# Side-chain swaps in a nanobody against a Clostridium head-tail connector protein

Our target is a head-tail connector protein from Clostridium.

Target sequence: MAGTLFDRVKLALRIRNSAFDDDEVQPIIDACKMDLKLSNVNKAEDDDPLIQRAVILYAKGMFGYSEDSEKFMKAYEFQKASLSVSPDYNMKGGG

Starting nanobody, numbered sequentially rather than by an antibody scheme: QVQLQESGGGLVQAGGSLRLSCAASGHTFSILFVGWFRQAPGKEREFVGAIRLSDGTTSYADSVKDRFTISRDNAKNTVYLEMNNLKPEDTAVYYCAAVLRPDRELSSPSELLYWGQGTQVTVSS

A model of the two together, with the target as the first chain:
Amino acid sequence: MAGTLFDRVKLALRIRNSAFDDDEVQPIIDACKMDLKLSNVNKAEDDDPLIQRAVILYAKGMFGYSEDSEKFMKAYEFQKASLSVSPDYNMKGGG
Amino acid sequence: QVQLQESGGGLVQAGGSLRLSCAASGHTFSILFVGWFRQAPGKEREFVGAIRLSDGTTSYADSVKDRFTISRDNAKNTVYLEMNNLKPEDTAVYYCAAVLRPDRELSSPSELLYWGQGTQVTVSS
Repeated sequence: MAGTLFDRVKLALRIRNSAFDDDEVQPIIDACKMDLKLSNVNKAEDDDPLIQRAVILYAKGMFGYSEDSEKFMKAYEFQKASLSVSPDYNMKGGG
Repeated sequence: QVQLQESGGGLVQAGGSLRLSCAASGHTFSILFVGWFRQAPGKEREFVGAIRLSDGTTSYADSVKDRFTISRDNAKNTVYLEMNNLKPEDTAVYYCAAVLRPDRELSSPSELLYWGQGTQVTVSS
């Protein structure tokens, strides 16, 4: 369910920044999904646990606490690279 | 800050071609990638394709993969969407979006993603 990904990202960010607006969650998800698709992660479904983990890592790296942001971005890049070489996630025609 | 302006939309017959432009201005060297989206009346906005500006890598939605091509002109800070073999189901407002990574110390999502105003594409039978 789309609300499940949205809610998980919002929860992840509220733990780090309680002033975070609901209208600010969807742009993060949209940006992350574009980055994933550009890395051959073509099956980025909202209910896929690995996609949810990747989006949460991206959100924390971009908008979480600054002292942890580099750690989360590195974890995101690792998750993205792993997904990009997985046939289960890059099967939209090899693009 | 970044501003995006789409252009090149219009009316075209099925089987025809159009090229859309997304011209960026402002702090453009911070743009990491540009995506194209479209929204038909009564439908959710859907991803069309994207380009990473650092190396020119592209990705496309399955529905447009062999018909649409994204390219760039870095000197003009412009990304293009070439649409060929257009079908009535391609009728939509097309938007470009830019994702920035200017400073990793930014704390506002409104500085991550910028949208253009959209350009109408209408494909008649």

Every structure and outcome we discuss is computed, and none is measured.

## I51V+P109M

We begin with two binder residues: Ile51 in CDR2 grazes the target's Leu38, and Pro109 in CDR3 nestles against its Phe20, Glu24, Ile28 and Phe63. Carrying I51V+P109M, the nanobody probably binds far more weakly. The model cannot place it reliably. A flexible methionine may fit poorly where the compact proline sits, but either swap could be responsible.

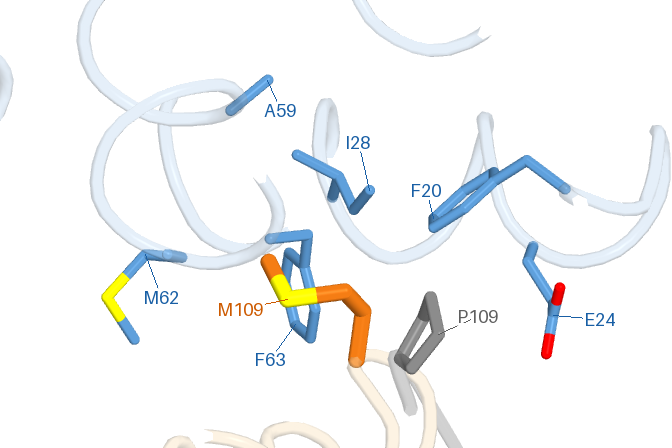
P109M overlaid on the parent's pose near target Phe20, Glu24, Ile28 and Phe63, with the old side chain gray, the new one orange and target residues blue. Dashes in these pictures mark polar contacts in a single prediction; a bond that most other predictions lack is treated as absent in the text.

## F33Y+R104P

Phe33 in CDR1 lies against the target's Met34, Asp35 and Leu38, while Arg104 in CDR3 has no lasting partner. This variant is predicted to reduce affinity sharply. No dependable complex emerges; the added hydroxyl may crowd the interface, or proline may distort the loop.

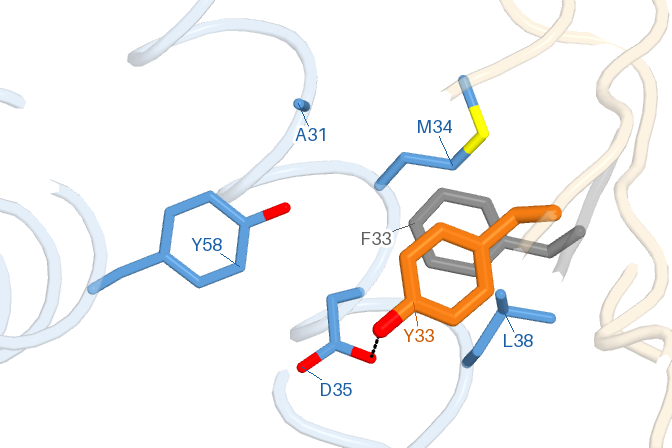
F33Y beside target Met34, Asp35 and Leu38.

## S107G

Now we change only Ser107, a CDR3 residue without steady target contact. The predicted outcome is a steep decline. The placement becomes uncertain, and contacts don't explain why.

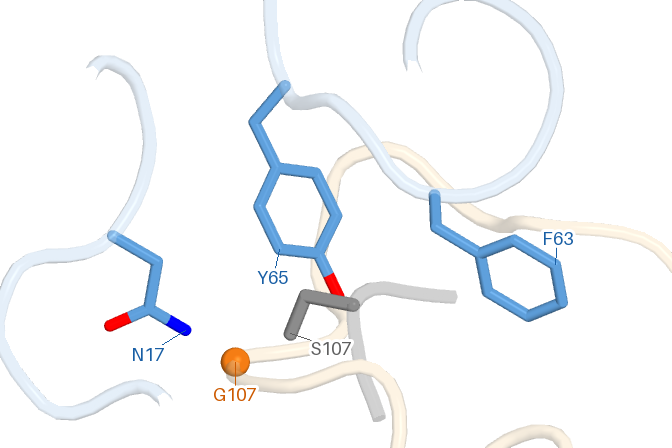
S107G with target Asn17, Phe63 and Tyr65.

## L106I+S108I

In CDR3, Leu106 and Ser108 both brush the target's Phe63, and Ser108 also skims its Glu24. With two isoleucines, the nanobody is probably a much weaker binder. It finds no convincing position, perhaps because side chains that branch near the backbone strain this loop.

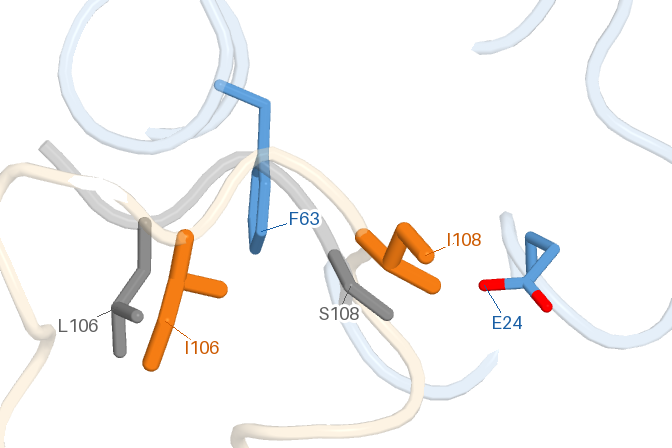
L106I+S108I near target Glu24 and Phe63.

## R52M+P109G

Arg52 in CDR2 rests on the target's Leu38 and hydrogen-bonds to that residue's backbone and to Ser39. Pro109 occupies the patch around target Phe63. This variant is expected to lower affinity greatly. Its pose is unresolved. Methionine cannot replace arginine's hydrogen bonds, and glycine lacks proline's ring, so either loss could matter.

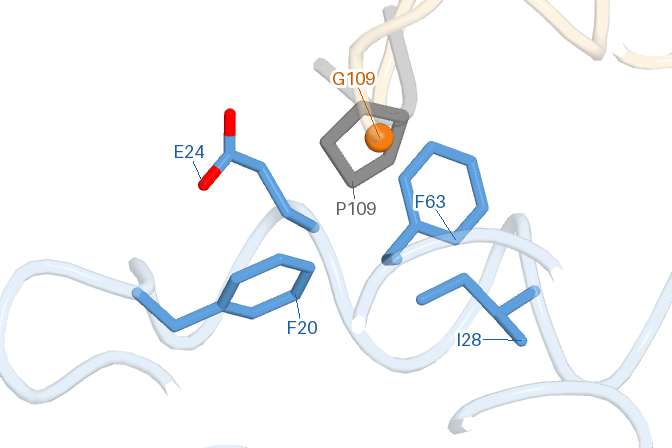
P109G overlaid on the parent's pose near target Phe20, Glu24, Ile28 and Phe63.

## F33A+R104N

Next, alanine replaces Phe33, which covers target Met34, Asp35 and Leu38, and asparagine replaces the unengaged Arg104. The computed result is essentially no change, and we keep the parent sequence. Ala33 only grazes Met34 and Leu38, and Asn104 finds no steady partner. The ring looks dispensable, unless the swaps offset each other.

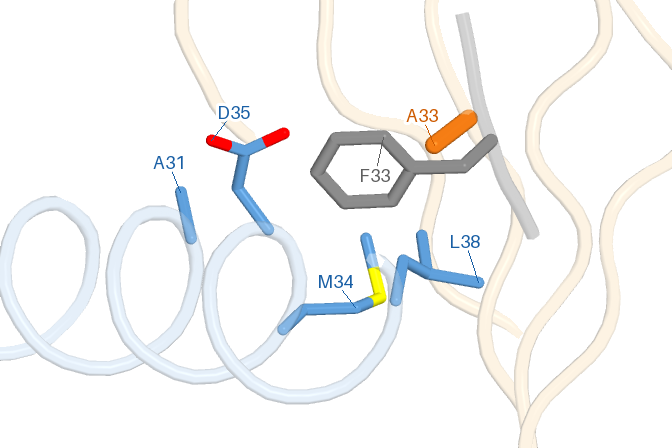
F33A with target Met34, Asp35 and Leu38.

## V99I

Val99 in CDR3 meets the target's Ala31 and Met34. Carrying V99I, the nanobody probably binds far less tightly. We get no trustworthy pose after adding just one carbon, which suggests there is little spare room against this helix.

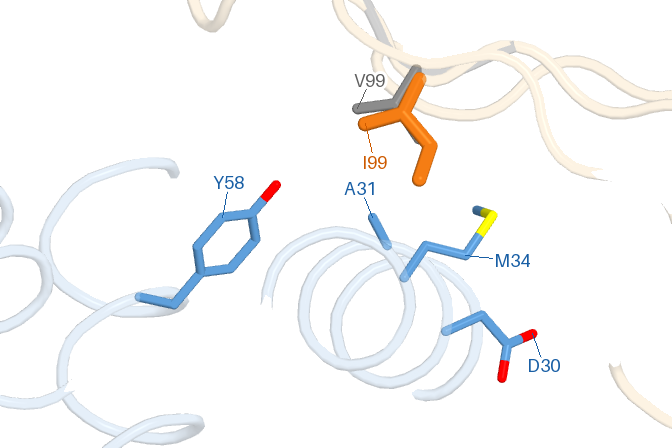
V99I overlaid on the parent's pose near target Ala31 and Met34.

## F33K+L113N

Here we swap Phe33, on target Met34 and Leu38, together with CDR3's Leu113, on target Pro27. The variant is predicted to cut affinity severely. The model settles on no arrangement. Burying lysine's charge could be costly, as could losing leucine's nonpolar contact.

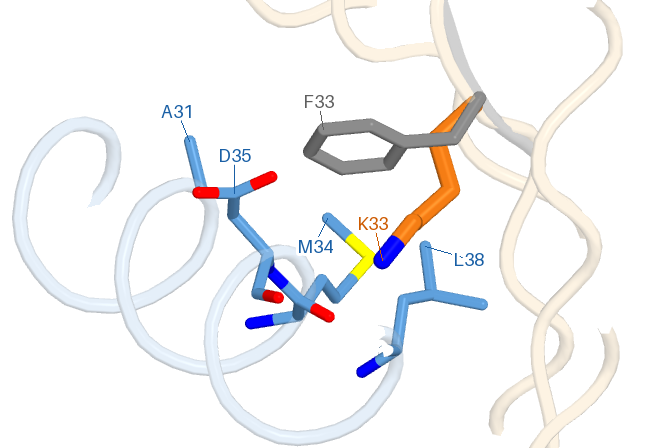
F33K overlaid on the parent's pose near target Met34, Asp35 and Leu38.

## L106Y+E111Q

Leu106 lightly touches target Phe63, and Glu111, also in CDR3, makes no consistent contact. The modelled outcome is a large decline. The binding position is again doubtful, and such sparse contacts offer no explanation.

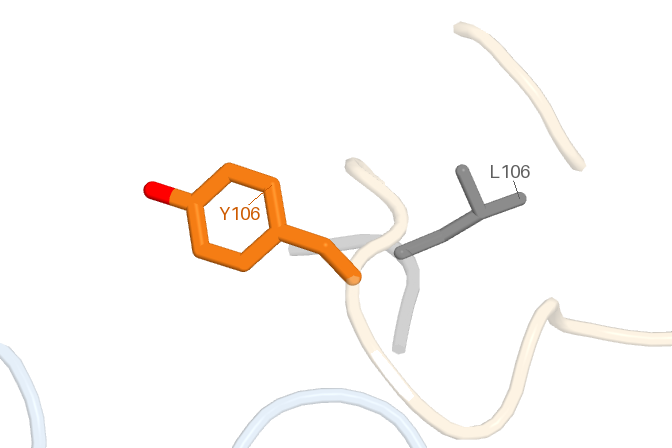
L106Y overlaid on the parent's pose, with no target residue close enough to draw.

## F33N

We return to Phe33, against target Met34, Asp35 and Leu38, and change it alone. With asparagine, the nanobody is probably a stronger binder, and this becomes the parent sequence. Asn33 keeps the Leu38 contact, while the binder's Ala50 now reaches Met34. A smaller side chain may let CDR2 settle closer, although the alanine variant's tie suggests that size isn't everything.

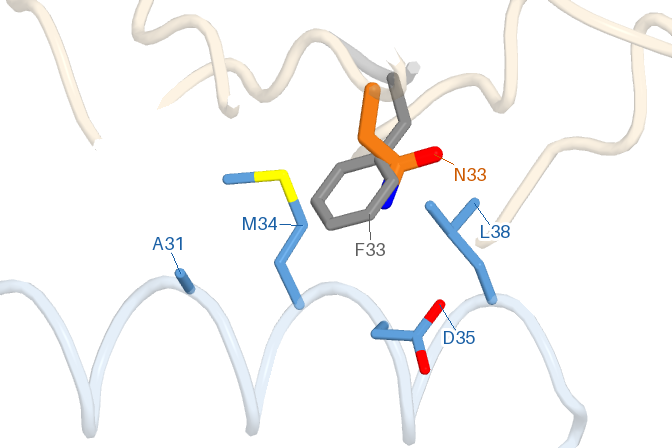
F33N beside target Met34, Asp35 and Leu38.

## L113Y

In the new parent sequence, Leu113 leans on target Asp30. The tyrosine variant is predicted to reduce affinity, so leucine stays. Tyr113 spreads across Pro27, Asp30, Ala31 and Met34, but the binder's Arg52 loses its hydrogen bond to the Leu38 backbone. Extra contact here may come at the expense of fit elsewhere.

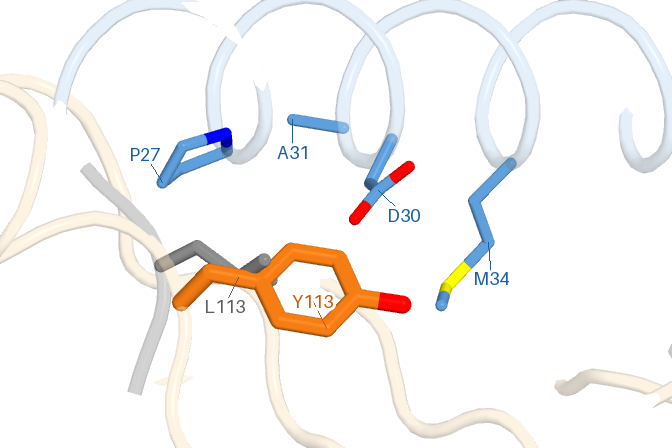
L113Y against target Pro27, Asp30, Ala31 and Met34.

## P102R+S107G

Pro102 in CDR3 sits against target Met62, while Ser107 still has no steady partner. The predicted outcome is an improvement, and both swaps go forward. Arg102 keeps the Met62 contact and hydrogen-bonds to the target's Gly61 backbone; Gly107 stays unengaged. Arginine's reach plausibly helps, but we haven't isolated it. Remember that S107G alone fared very badly in the starting sequence, so context appears to matter.

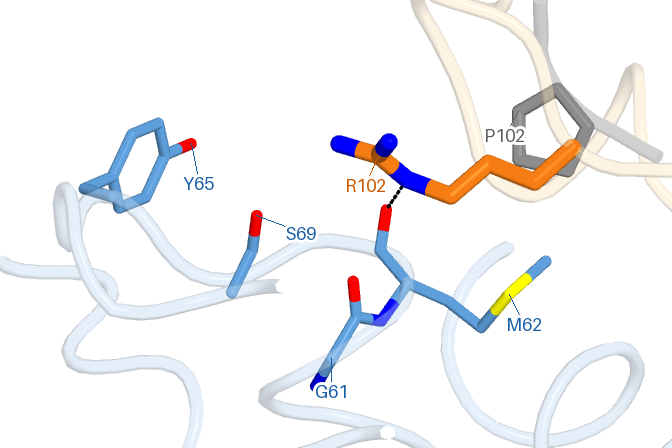
P102R near target Gly61 and Met62.

## L113F

Leu113 now touches target Asp30 and Ala31. Carrying L113F, the nanobody probably binds no differently, and we retain leucine. Phenylalanine covers Pro27, Asp30, Ala31 and Met34, just as tyrosine did, so broader coverage apparently buys nothing. Tyrosine's hydroxyl may explain its poorer showing, though the parent sequences differ.

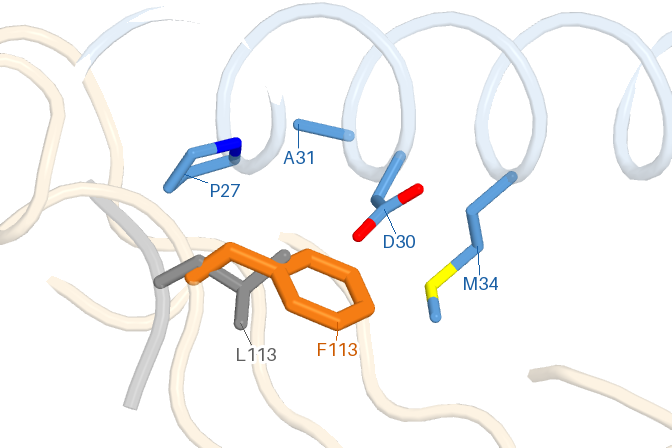
L113F against target Pro27, Asp30, Ala31 and Met34.

## L32I+E105G

Neither Leu32 in CDR1 nor Glu105 in CDR3 holds a steady target contact. This variant is predicted to enhance affinity, and it becomes the parent sequence. The new residues make no steady contact either. Meanwhile, the binder's Asn33, Leu106 and Arg102 give up interactions with target Met34, Phe63 and Gly61, respectively. Contacts don't account for this gain.

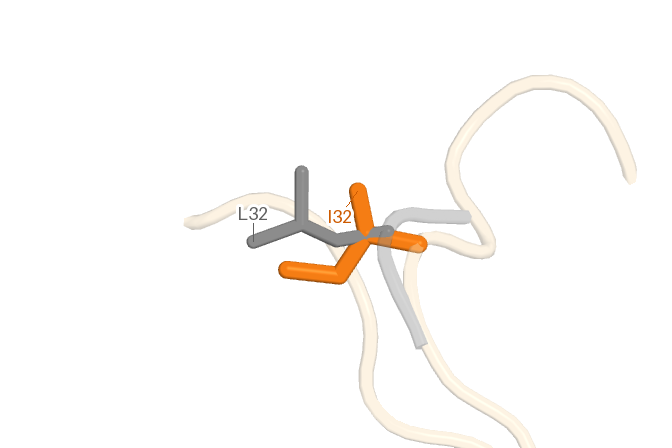
L32I, with no target residue close enough to draw.

## L112A+L113F

In CDR3, Leu112 fits against target Ile28, Ala31 and Phe63, while Leu113 meets Asp30 and Ala31. The computed outcome for this pair is a major decline. The nanobody shifts, leaving Ala112 with only Phe63, and Phe113 on Pro27 and Ala31. Since L113F was neutral earlier, we suspect the alanine.

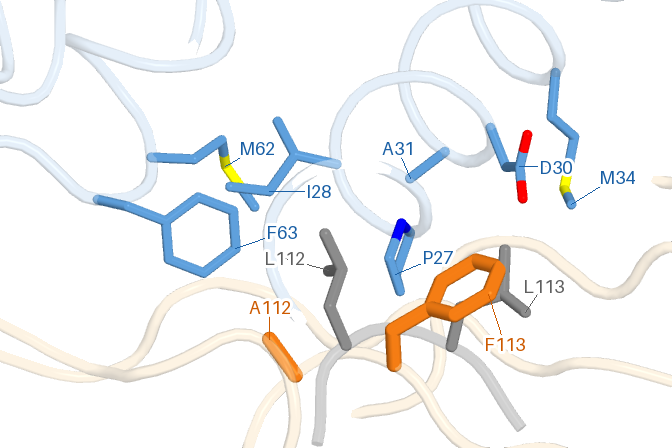
L112A+L113F with target Pro27, Ile28, Ala31 and Phe63.

## L112A

Now we shorten Leu112 alone, in its niche among target Ile28, Ala31 and Phe63. The nanobody is probably a far weaker binder. Ala112 still reaches Ile28 and Phe63 but loses Ala31, and the binder's Arg102 drops a hydrogen bond it makes in the parent sequence, to the target's Met62 backbone. Leucine's bulk likely fills this niche and steadies the loop.

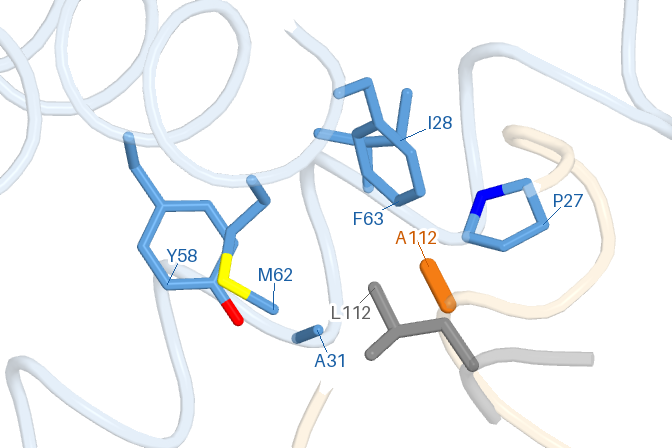
L112A among target Ile28, Ala31 and Phe63.

## What this target wants

Our best design carries L32I+F33N+P102R+E105G+S107G. It is predicted to bind far better than the starting nanobody, with a confidently modelled interface.

Final sequence: QVQLQESGGGLVQAGGSLRLSCAASGHTFSIINVGWFRQAPGKEREFVGAIRLSDGTTSYADSVKDRFTISRDNAKNTVYLEMNNLKPEDTAVYYCAAVLRRDRGLGSPSELLYWGQGTQVTVSS

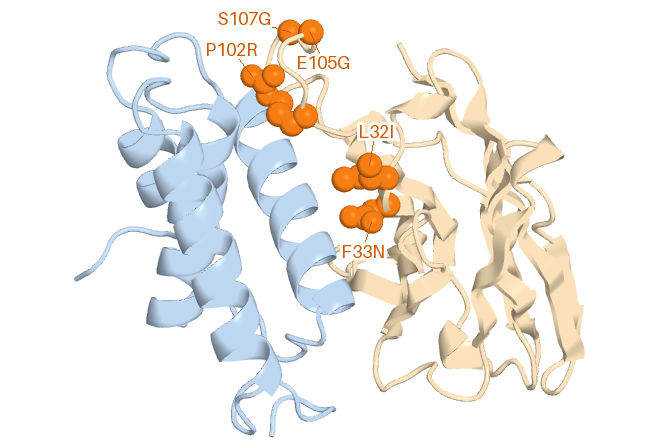
The final complex, with the target pale blue, the binder pale orange and side chains that differ from the start as orange spheres.

The predictions favor closely fitted nonpolar side chains in CDR3: Val99 on target Ala31 and Met34, Leu112 among Ile28, Ala31 and Phe63, and Pro109 against Phe20, Glu24, Ile28 and Phe63. Single swaps support the first two, while Pro109 changes only in pairs. The binder's framework residues Phe37 and Phe47, both untested, cover target Met34 and Lys37.

Around that core, the predictions favor polar groups that reach the target's backbone: Arg52 to Leu38, Ser59 to Lys37, Arg102 to Met62 and the binder's Asp62 to Gly93. Beside target Leu38, they prefer a small, neutral asparagine at binder position 33.

They argue against enlarging Val99, shrinking Leu112 or giving up Arg52 and Pro109 together. An aromatic ring at binder position 113 adds contact without predicted benefit, so leucine is enough there.